Designing a nanobody against a DUF1364 protein

The surface this nanobody covers on its target, a DUF1364 domain-containing protein from Rhodobacterales, combines one face of a helix, the loop leading into it, and a stretch from earlier in the chain. Every structure and outcome here comes from computation, with no measurement behind it.

Target sequence: MTIFIQNPALLPKVRSRALLDAAKDMPCTLRIASFLPGGKCSPQPTVVPCHIKSVGKGMGSKSSDLHVAAGCQACHDILDWRDKHGAEYIADRYAAALAWQVVNAIYETQHRWVEAGLIEVPGAEILK

Starting nanobody: QVQLVETGGGLVQAGGSLRLSCATSGFISSLNIMGWYRQAPGKERELVASITGIDIADYADSVKGRFTISRDNAKNTISLEMNSLKPDDTAVYYCNILGPPPGEAGNWGQGTQVTVSS

Structure prediction before any mutation:
């Protein structure tokens, strides 16, 4: 069996200042700081759009703005390995939980964009 | 809100076994990550086991090979089977959602005491 890997760098990317700006007003969706002993999210005014790493992200470029999670300073530092001890702790022990939570964070961020009217799906309704 | 009730703790001799259970009173989505935490006197609460919505489990180094987390979505329960218990496992054990939504970060049950005598 031969496995072919497509080149993801050739996939179209979305860029939207409006989506990124709106993410700053969200609560932290990553919430991975709580995986650390005694860890918790940073206070509210630190949330930024955190681009989730993907195949094809090169030097000087970011993944699609659709693949952003709103994240507080503490969670962002873990995700980007600026908090090396925290990132190592989680990666060594809770890699599956980390991966699953990142997926959830993208879902929550996109849901909040839909609720805010920044993403519209023709004919759809929001079910609560 | 989800209410969490931990049971199954007790006093056991080193080398013994216990099975903890966590009953949830609210809906827990398959997207939620559930975990068991423990807190010994004077220490921070620490995560010891987690399980994803697709039943992939992770463990702290101190409990790998001895503890098993499991999830029964039909019964809305999360269990922790603890074998080869050591005195260092003595703590109050809590279950909770990992990365809880804002405003729910302090939504902890009373926990269940596990005491391991030498």
């Amino acid at each position: 069996m031969t496995i072919f890997i497509q080149n993801p760098a050739l996939l179209p990317k979305v860029r939207s200042r409006a989506l990124l700006d709106a993410a700053k007003d969200m609560p932290c969706t990553l919430r991975i700081a709580s995986f650390l002993p005694g860890g918790k999210c940073s206070p509210q005014p630190t949330v930024v759009p955190c681009h989730i790493k993907s195949v094809g992200k090169g030097m000087g470029s970011k993944s699609s703005d659709l693949h952003v999670a709103a994240g507080c300073q503490a969670c962002h530092d873990i995700l980007d390995w600026r908090d090396k001890h925290g990132a190592e702790y989680i990666a060594d022990r809770y890699a599956a939980a980390l991966a699953w939570q990142v997926v959830n964070a993208i879902y929550e961020t996109q849901h909040r964009w839909v609720e805010a009217g920044l993403i519209e799906v023709p004919g759809a309704e929001i079910l609560k | 809100q989800v209410q969490l009730v931990e049971t199954g703790g007790g006093l056991v001799q080193a080398g013994g076994s216990l099975r903890l259970s966590c009953a949830t009173s609210g809906f827990i989505s398959s997207l939620n990550i559930m975990g068991w935490y423990r807190q010994a006197p004077g220490k921070e609460r620490e995560l010891v086991a987690s399980i994803t919505g697709i039943d992939i489990a992770d463990y702290a180094d101190s409990v790998k090979g001895r503890f098993t987390i499991s999830r029964d979505n039909a019964k809305n329960t999360i269990s922790l089977e603890m074998n080869s218990l050591k005195p260092d496992d003595t703590a109050v054990y809590y279950c909770n959602i990992l990365g809880p939504p804002p405003g729910e970060a302090g939504n902890w049950g009373q926990g269940t005491q596990v005491t391991v005598s030498s």

Numbering runs sequentially along each chain, with no antibody scheme. On the target, the helix presents A96, A97, W100 and Q101, the loop before it offers R93 and Y94, and the earlier stretch includes R31, S34 and F35. Every edit is in the nanobody and is made on the reference, the best design so far.

What does I33M do in CDR1? Result: the design is predicted to bind far worse. The isoleucine rests against target A97, W100 and Q101, whereas with methionine no reliable placement emerges. A longer, unbranched chain may fit this spot poorly despite being hydrophobic.

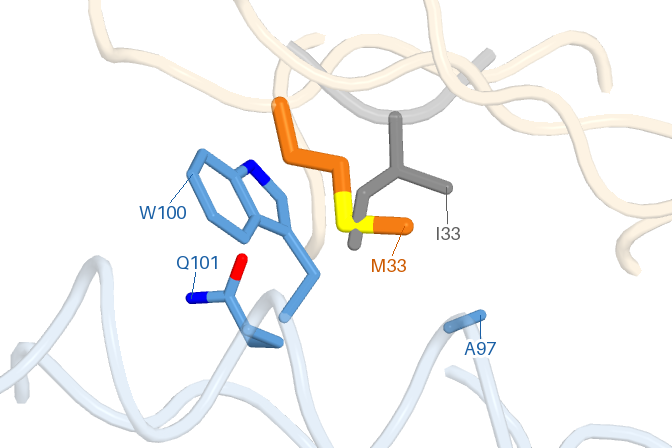
I33M near target A97, W100 and Q101, with the old side chain gray, the new one orange and the target's residues blue. Throughout, dashed lines are the polar contacts of just the one model drawn; a bond that most other predictions lack is treated as absent in the text.

How does G99H fare in CDR3? Result: it is predicted to be strongly deleterious. The glycine hydrogen-bonds through its backbone to target R31 and S34, and the histidine design has no dependable pose. So close an approach may leave little room for a ring.

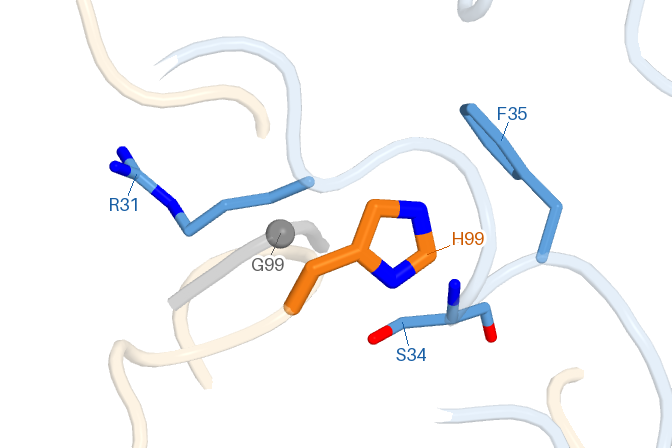
G99H beside target R31, S34 and F35.

What about P102Y, further along CDR3? Result: this design is predicted to bind better and becomes the reference. The proline only grazes target R31 and the tyrosine makes no lasting contact, so any benefit is probably indirect. Nanobody S30 gains a backbone hydrogen bond to target W100, and nanobody L47 and L98 now meet target F35 and Q101, respectively. Other contacts go, including the bond from nanobody G99 to target R31.

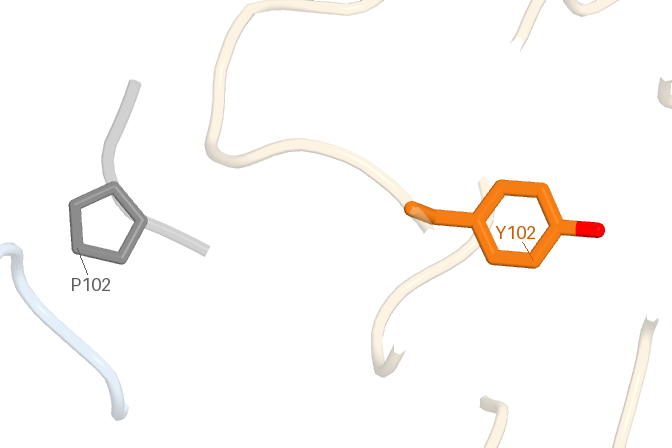
P102Y, with the old binder laid onto the new pose and no target residue near enough to draw.

What follows from S50Y+T52V in CDR2? Result: the pair is predicted to be highly deleterious. The serine lies at the fringe of target Y94 and A97, and the threonine sits against target A96 and W100. The edited nanobody cannot be placed with confidence. Tyrosine may crowd the helix, and valine removes a hydroxyl, but their effects cannot be separated.

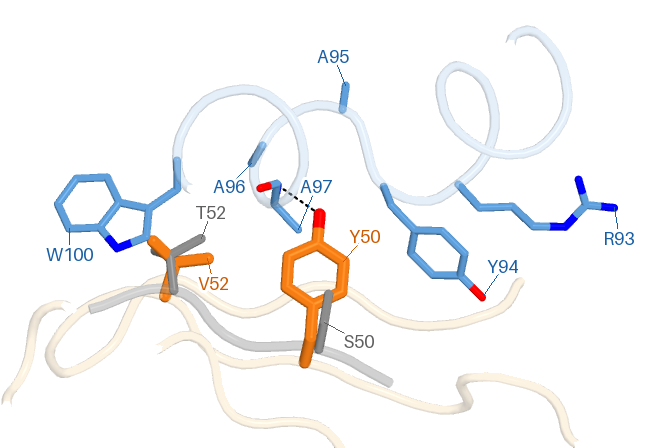
S50Y+T52V near target Y94, A96, A97 and W100.

And S50D+T52G at the same positions? Result: the design is predicted to bind much worse. The aspartate hydrogen-bonds to target Y94, but glycine gives up the threonine's contacts with target A96 and W100, and the pose changes. A new bond need not improve the interface as a whole.

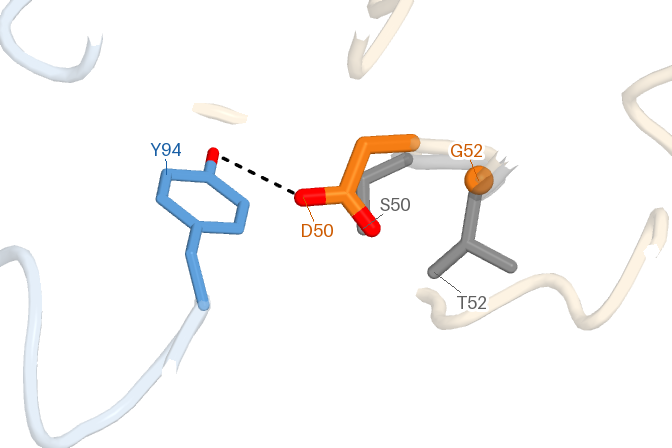
S50D+T52G by target Y94, with the old binder laid onto the new pose.

How does S50Q do alone? Result: it is predicted to be strongly deleterious. The serine's light touch on target Y94 and A97 gives way to an uncertain pose. A residue with little contact may still occupy a space too tight for a longer one.

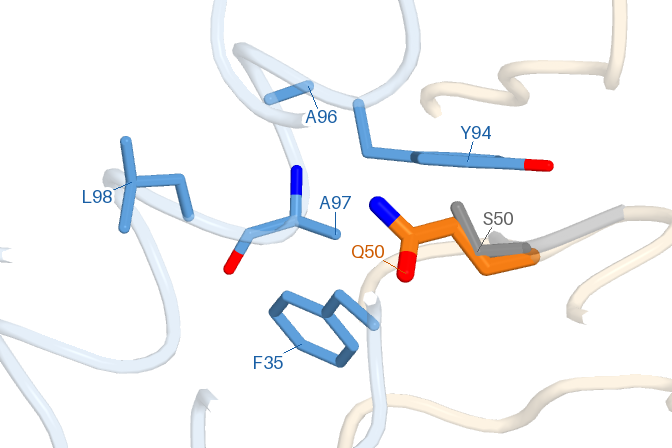
S50Q near target F35, Y94 and A97, with the variant laid onto the earlier pose.

What happens with T52F+G53S in CDR2? Result: the nanobody is predicted to bind far worse. The threonine contacts target A96 and W100, and the glycine just reaches that tryptophan. With both enlarged, no trustworthy pose is found. Crowding is plausible, though either edit could be responsible.

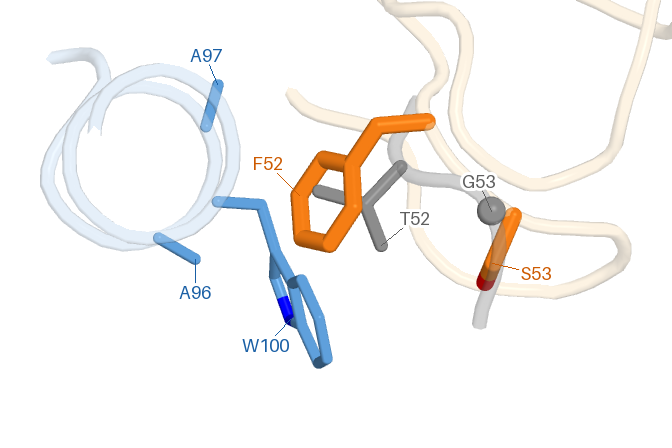
T52F+G53S beside target A96, A97 and W100.

What of Y59S+L98E, in CDR2 and CDR3? Result: together they are predicted to be very deleterious. The tyrosine skirts target R93 and Y94, and the leucine leans on target F35 and Q101. The new design's placement is unresolved. A charge beside phenylalanine could be costly, but so could losing the tyrosine ring.

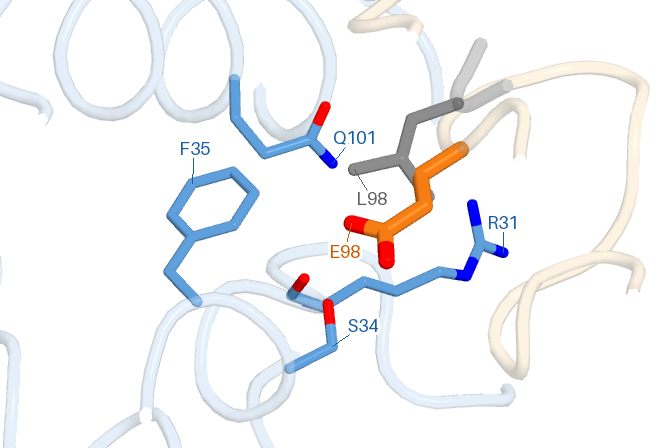
L98E near target F35 and Q101, with the variant laid onto the earlier pose.

How does S50D+A105P, also in CDR2 and CDR3, compare? Result: it is predicted to bind worse. The aspartate forms a salt bridge with target R93 and a hydrogen bond with target Y94. The proline meets target K40, whereas the alanine brushed target R31. These attractive contacts belong to a different pose, which may sacrifice more than they add.

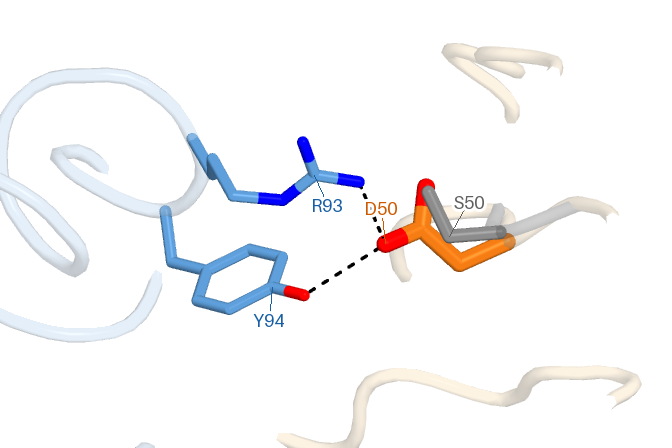
S50D by target R93 and Y94, with the old binder laid onto the new pose.

What does I33L do in CDR1? Result: the edit is predicted to be beneficial and joins P102Y in the reference. Leucine keeps the contacts with target A97 and W100 and trades target Q101 for F35. Nanobody D58 regains contact with target A96, while the bond from nanobody S30 disappears. Given the methionine outcome, shape seems to matter here as well as hydrophobicity.

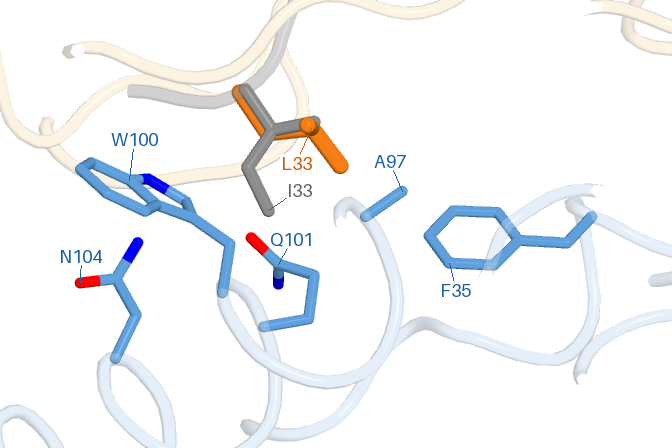
I33L among target F35, A97, W100 and Q101.

What about G53S by itself in CDR2? Result: the design is predicted to bind far worse. Serine, like glycine, only brushes target W100. Elsewhere, hydrogen bonds from nanobody L31 to target W100 and from nanobody Y37 to target S34 are lost, while others form. The local contacts do not explain the drop, though the loop may need glycine's backbone freedom.

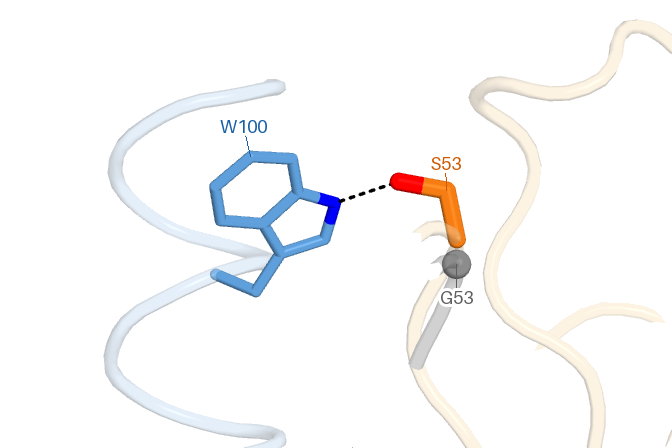
G53S next to target W100.

How does D58Y fare in CDR2? Result: it is predicted to be severely deleterious. The aspartate nestles against target R93, Y94 and A96 and hydrogen-bonds to the backbone of target A96 and A97. Tyrosine leaves the pose in doubt. A small carboxylate suits the exposed amide groups at the start of a helix, a role a bulky ring is unlikely to fill.

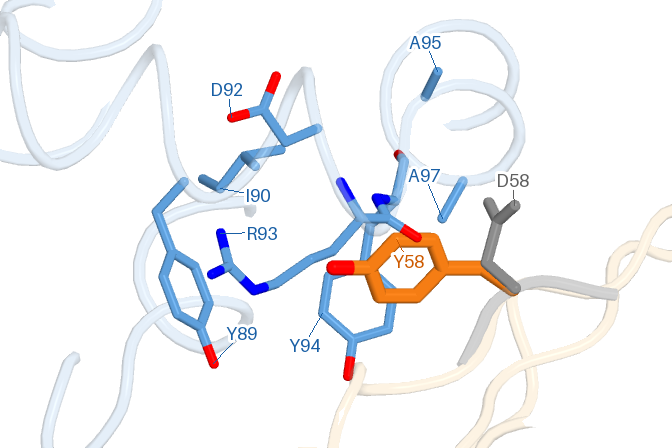
D58Y near target R93, Y94 and A97, with the variant laid onto the earlier pose.

What comes of L31N+P100G, in CDR1 and CDR3? Result: this design is predicted to bind better, and both edits enter the reference. Nanobody position 31 loses its backbone bonds to target W100 and N104, and position 100 trades contact with target N104 for a light touch on R31. Meanwhile, nanobody G99 bonds through its backbone to target R31 and Q101, and nanobody E104 bonds to the backbone of target C41. A more flexible CDR3 may settle more easily, but neither edit can be credited alone.

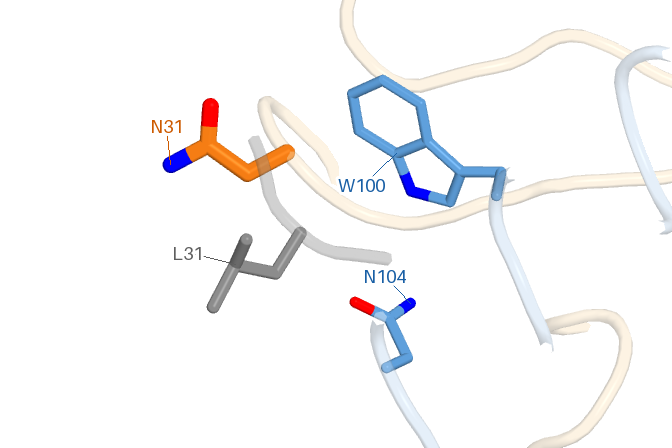
L31N near target W100 and N104.

What is the effect of T52M+P101D, in CDR2 and CDR3? Result: the pair is predicted to be strongly deleterious. Methionine keeps target W100 but loses A96, and nanobody I54 and I56 also lose their helix contacts. The aspartate gives up the proline's contact with target R31 and merely skims target S34, G39 and K40. Either edit could account for the decline.

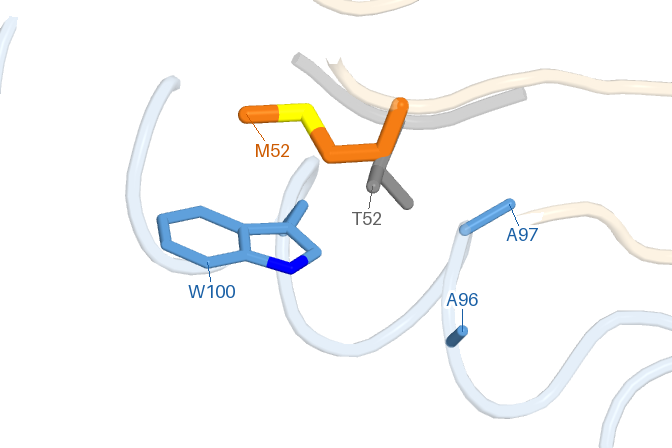
T52M beside target A96, A97 and W100.

And T52D alone in CDR2? Result: it is predicted to bind much worse. Aspartate touches target W100 and adds a hydrogen bond to it, but contact with target A96 is lost from both this position and nanobody I56. CDR3 also loses its bonds to target Q101 and C41. The compact, uncharged threonine probably fits this largely nonpolar patch better.

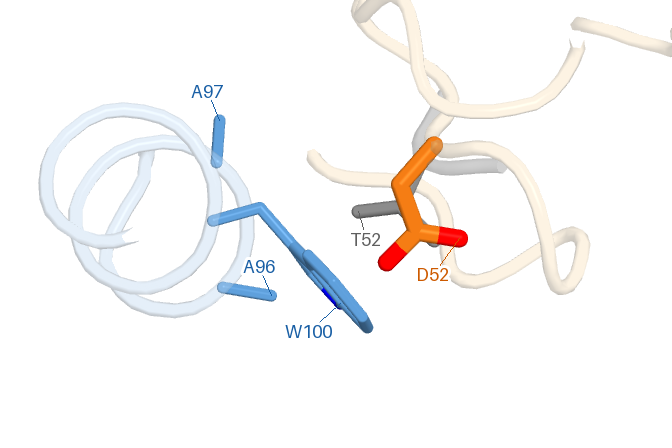
T52D beside target A96, A97 and W100.

What does D58L do in CDR2? Result: the edit is predicted to be highly deleterious. Leucine lies against target A97 and Q101 in a different pose, without the aspartate's bonds to the helix backbone. Since leucine is much nearer in size than tyrosine, the missing carboxylate looks like the shared problem.

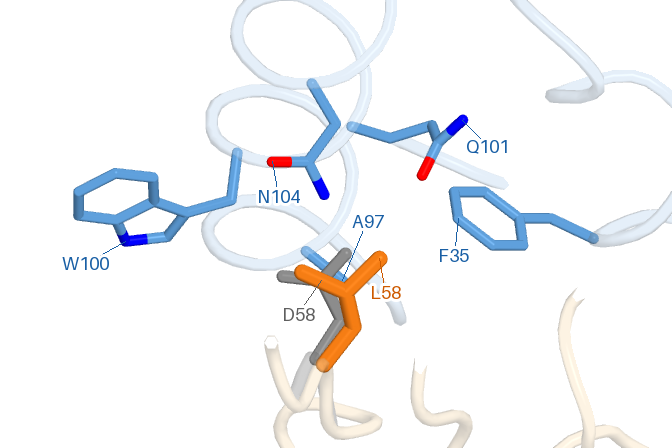
D58L near target A97 and Q101, with the old binder laid onto the new pose.

How does L33Q+G99Q fare, in CDR1 and CDR3? Result: the design is predicted to bind far worse. Nanobody Q33 still meets target A97 and W100 and bonds to the A97 backbone. Nanobody Q99 keeps the backbone bond to target R31, adds a bond to target S34 and rests on target F35 and Q101. However, nanobody E104 loses target C41. Burying polar groups may cost more than the new bonds repay, though the two edits remain entangled.

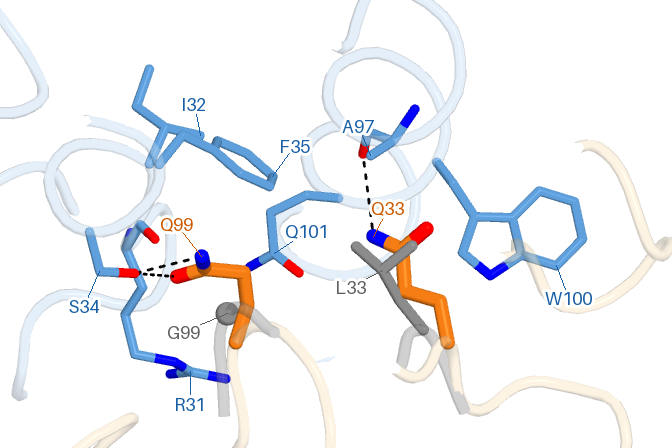
L33Q+G99Q among target R31, S34, F35, A97, W100 and Q101.

What about D58W in CDR2? Result: it is predicted to be strongly deleterious. The aspartate's hold on the backbone of target A96 and A97 gives way to an ill-defined placement. Like tyrosine and leucine, tryptophan lacks the carboxylate that appears to anchor the helix start.

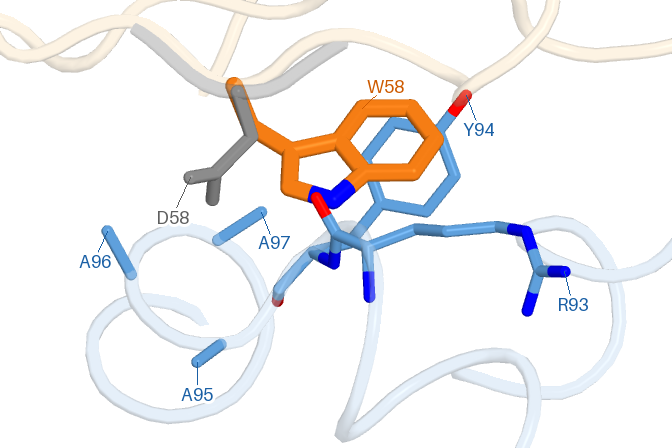
D58W near target R93, Y94, A96 and A97, with the variant laid onto the earlier pose.

The best design carries L31N+I33L+P100G+P102Y. It is predicted to bind far better than the starting nanobody, and its interface is modelled with confidence.

Final nanobody: QVQLVETGGGLVQAGGSLRLSCATSGFISSNNLMGWYRQAPGKERELVASITGIDIADYADSVKGRFTISRDNAKNTISLEMNSLKPDDTAVYYCNILGGPYGEAGNWGQGTQVTVSS

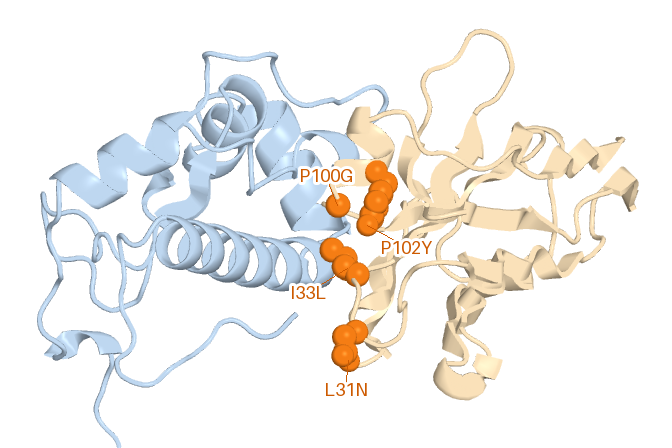
The final complex, with the target pale blue, the binder pale orange and the side chains that differ from the start as orange spheres.

What does this target want from a binder? The predictions favor aspartate at nanobody position 58 to bond with the start of the target helix, leucine at 33 against target A97, W100 and Q101, and threonine at 52 against target A96 and W100. Nanobody I54 and I56 extend that nonpolar cover, L47 and L98 meet target F35, and D61 forms a salt bridge with target R93, although none of these is edited alone. In CDR3, the predictions favor glycine at 99, whose backbone bonds to target R31 and Q101, along with tyrosine at 102 and, as a pair with CDR1 asparagine 31, glycine at 100. They argue against enlarging nanobody S50, G53 or G99, putting a charge at 52, replacing D58 with a hydrophobic residue, or accepting a new hydrogen bond at the expense of the surrounding fit.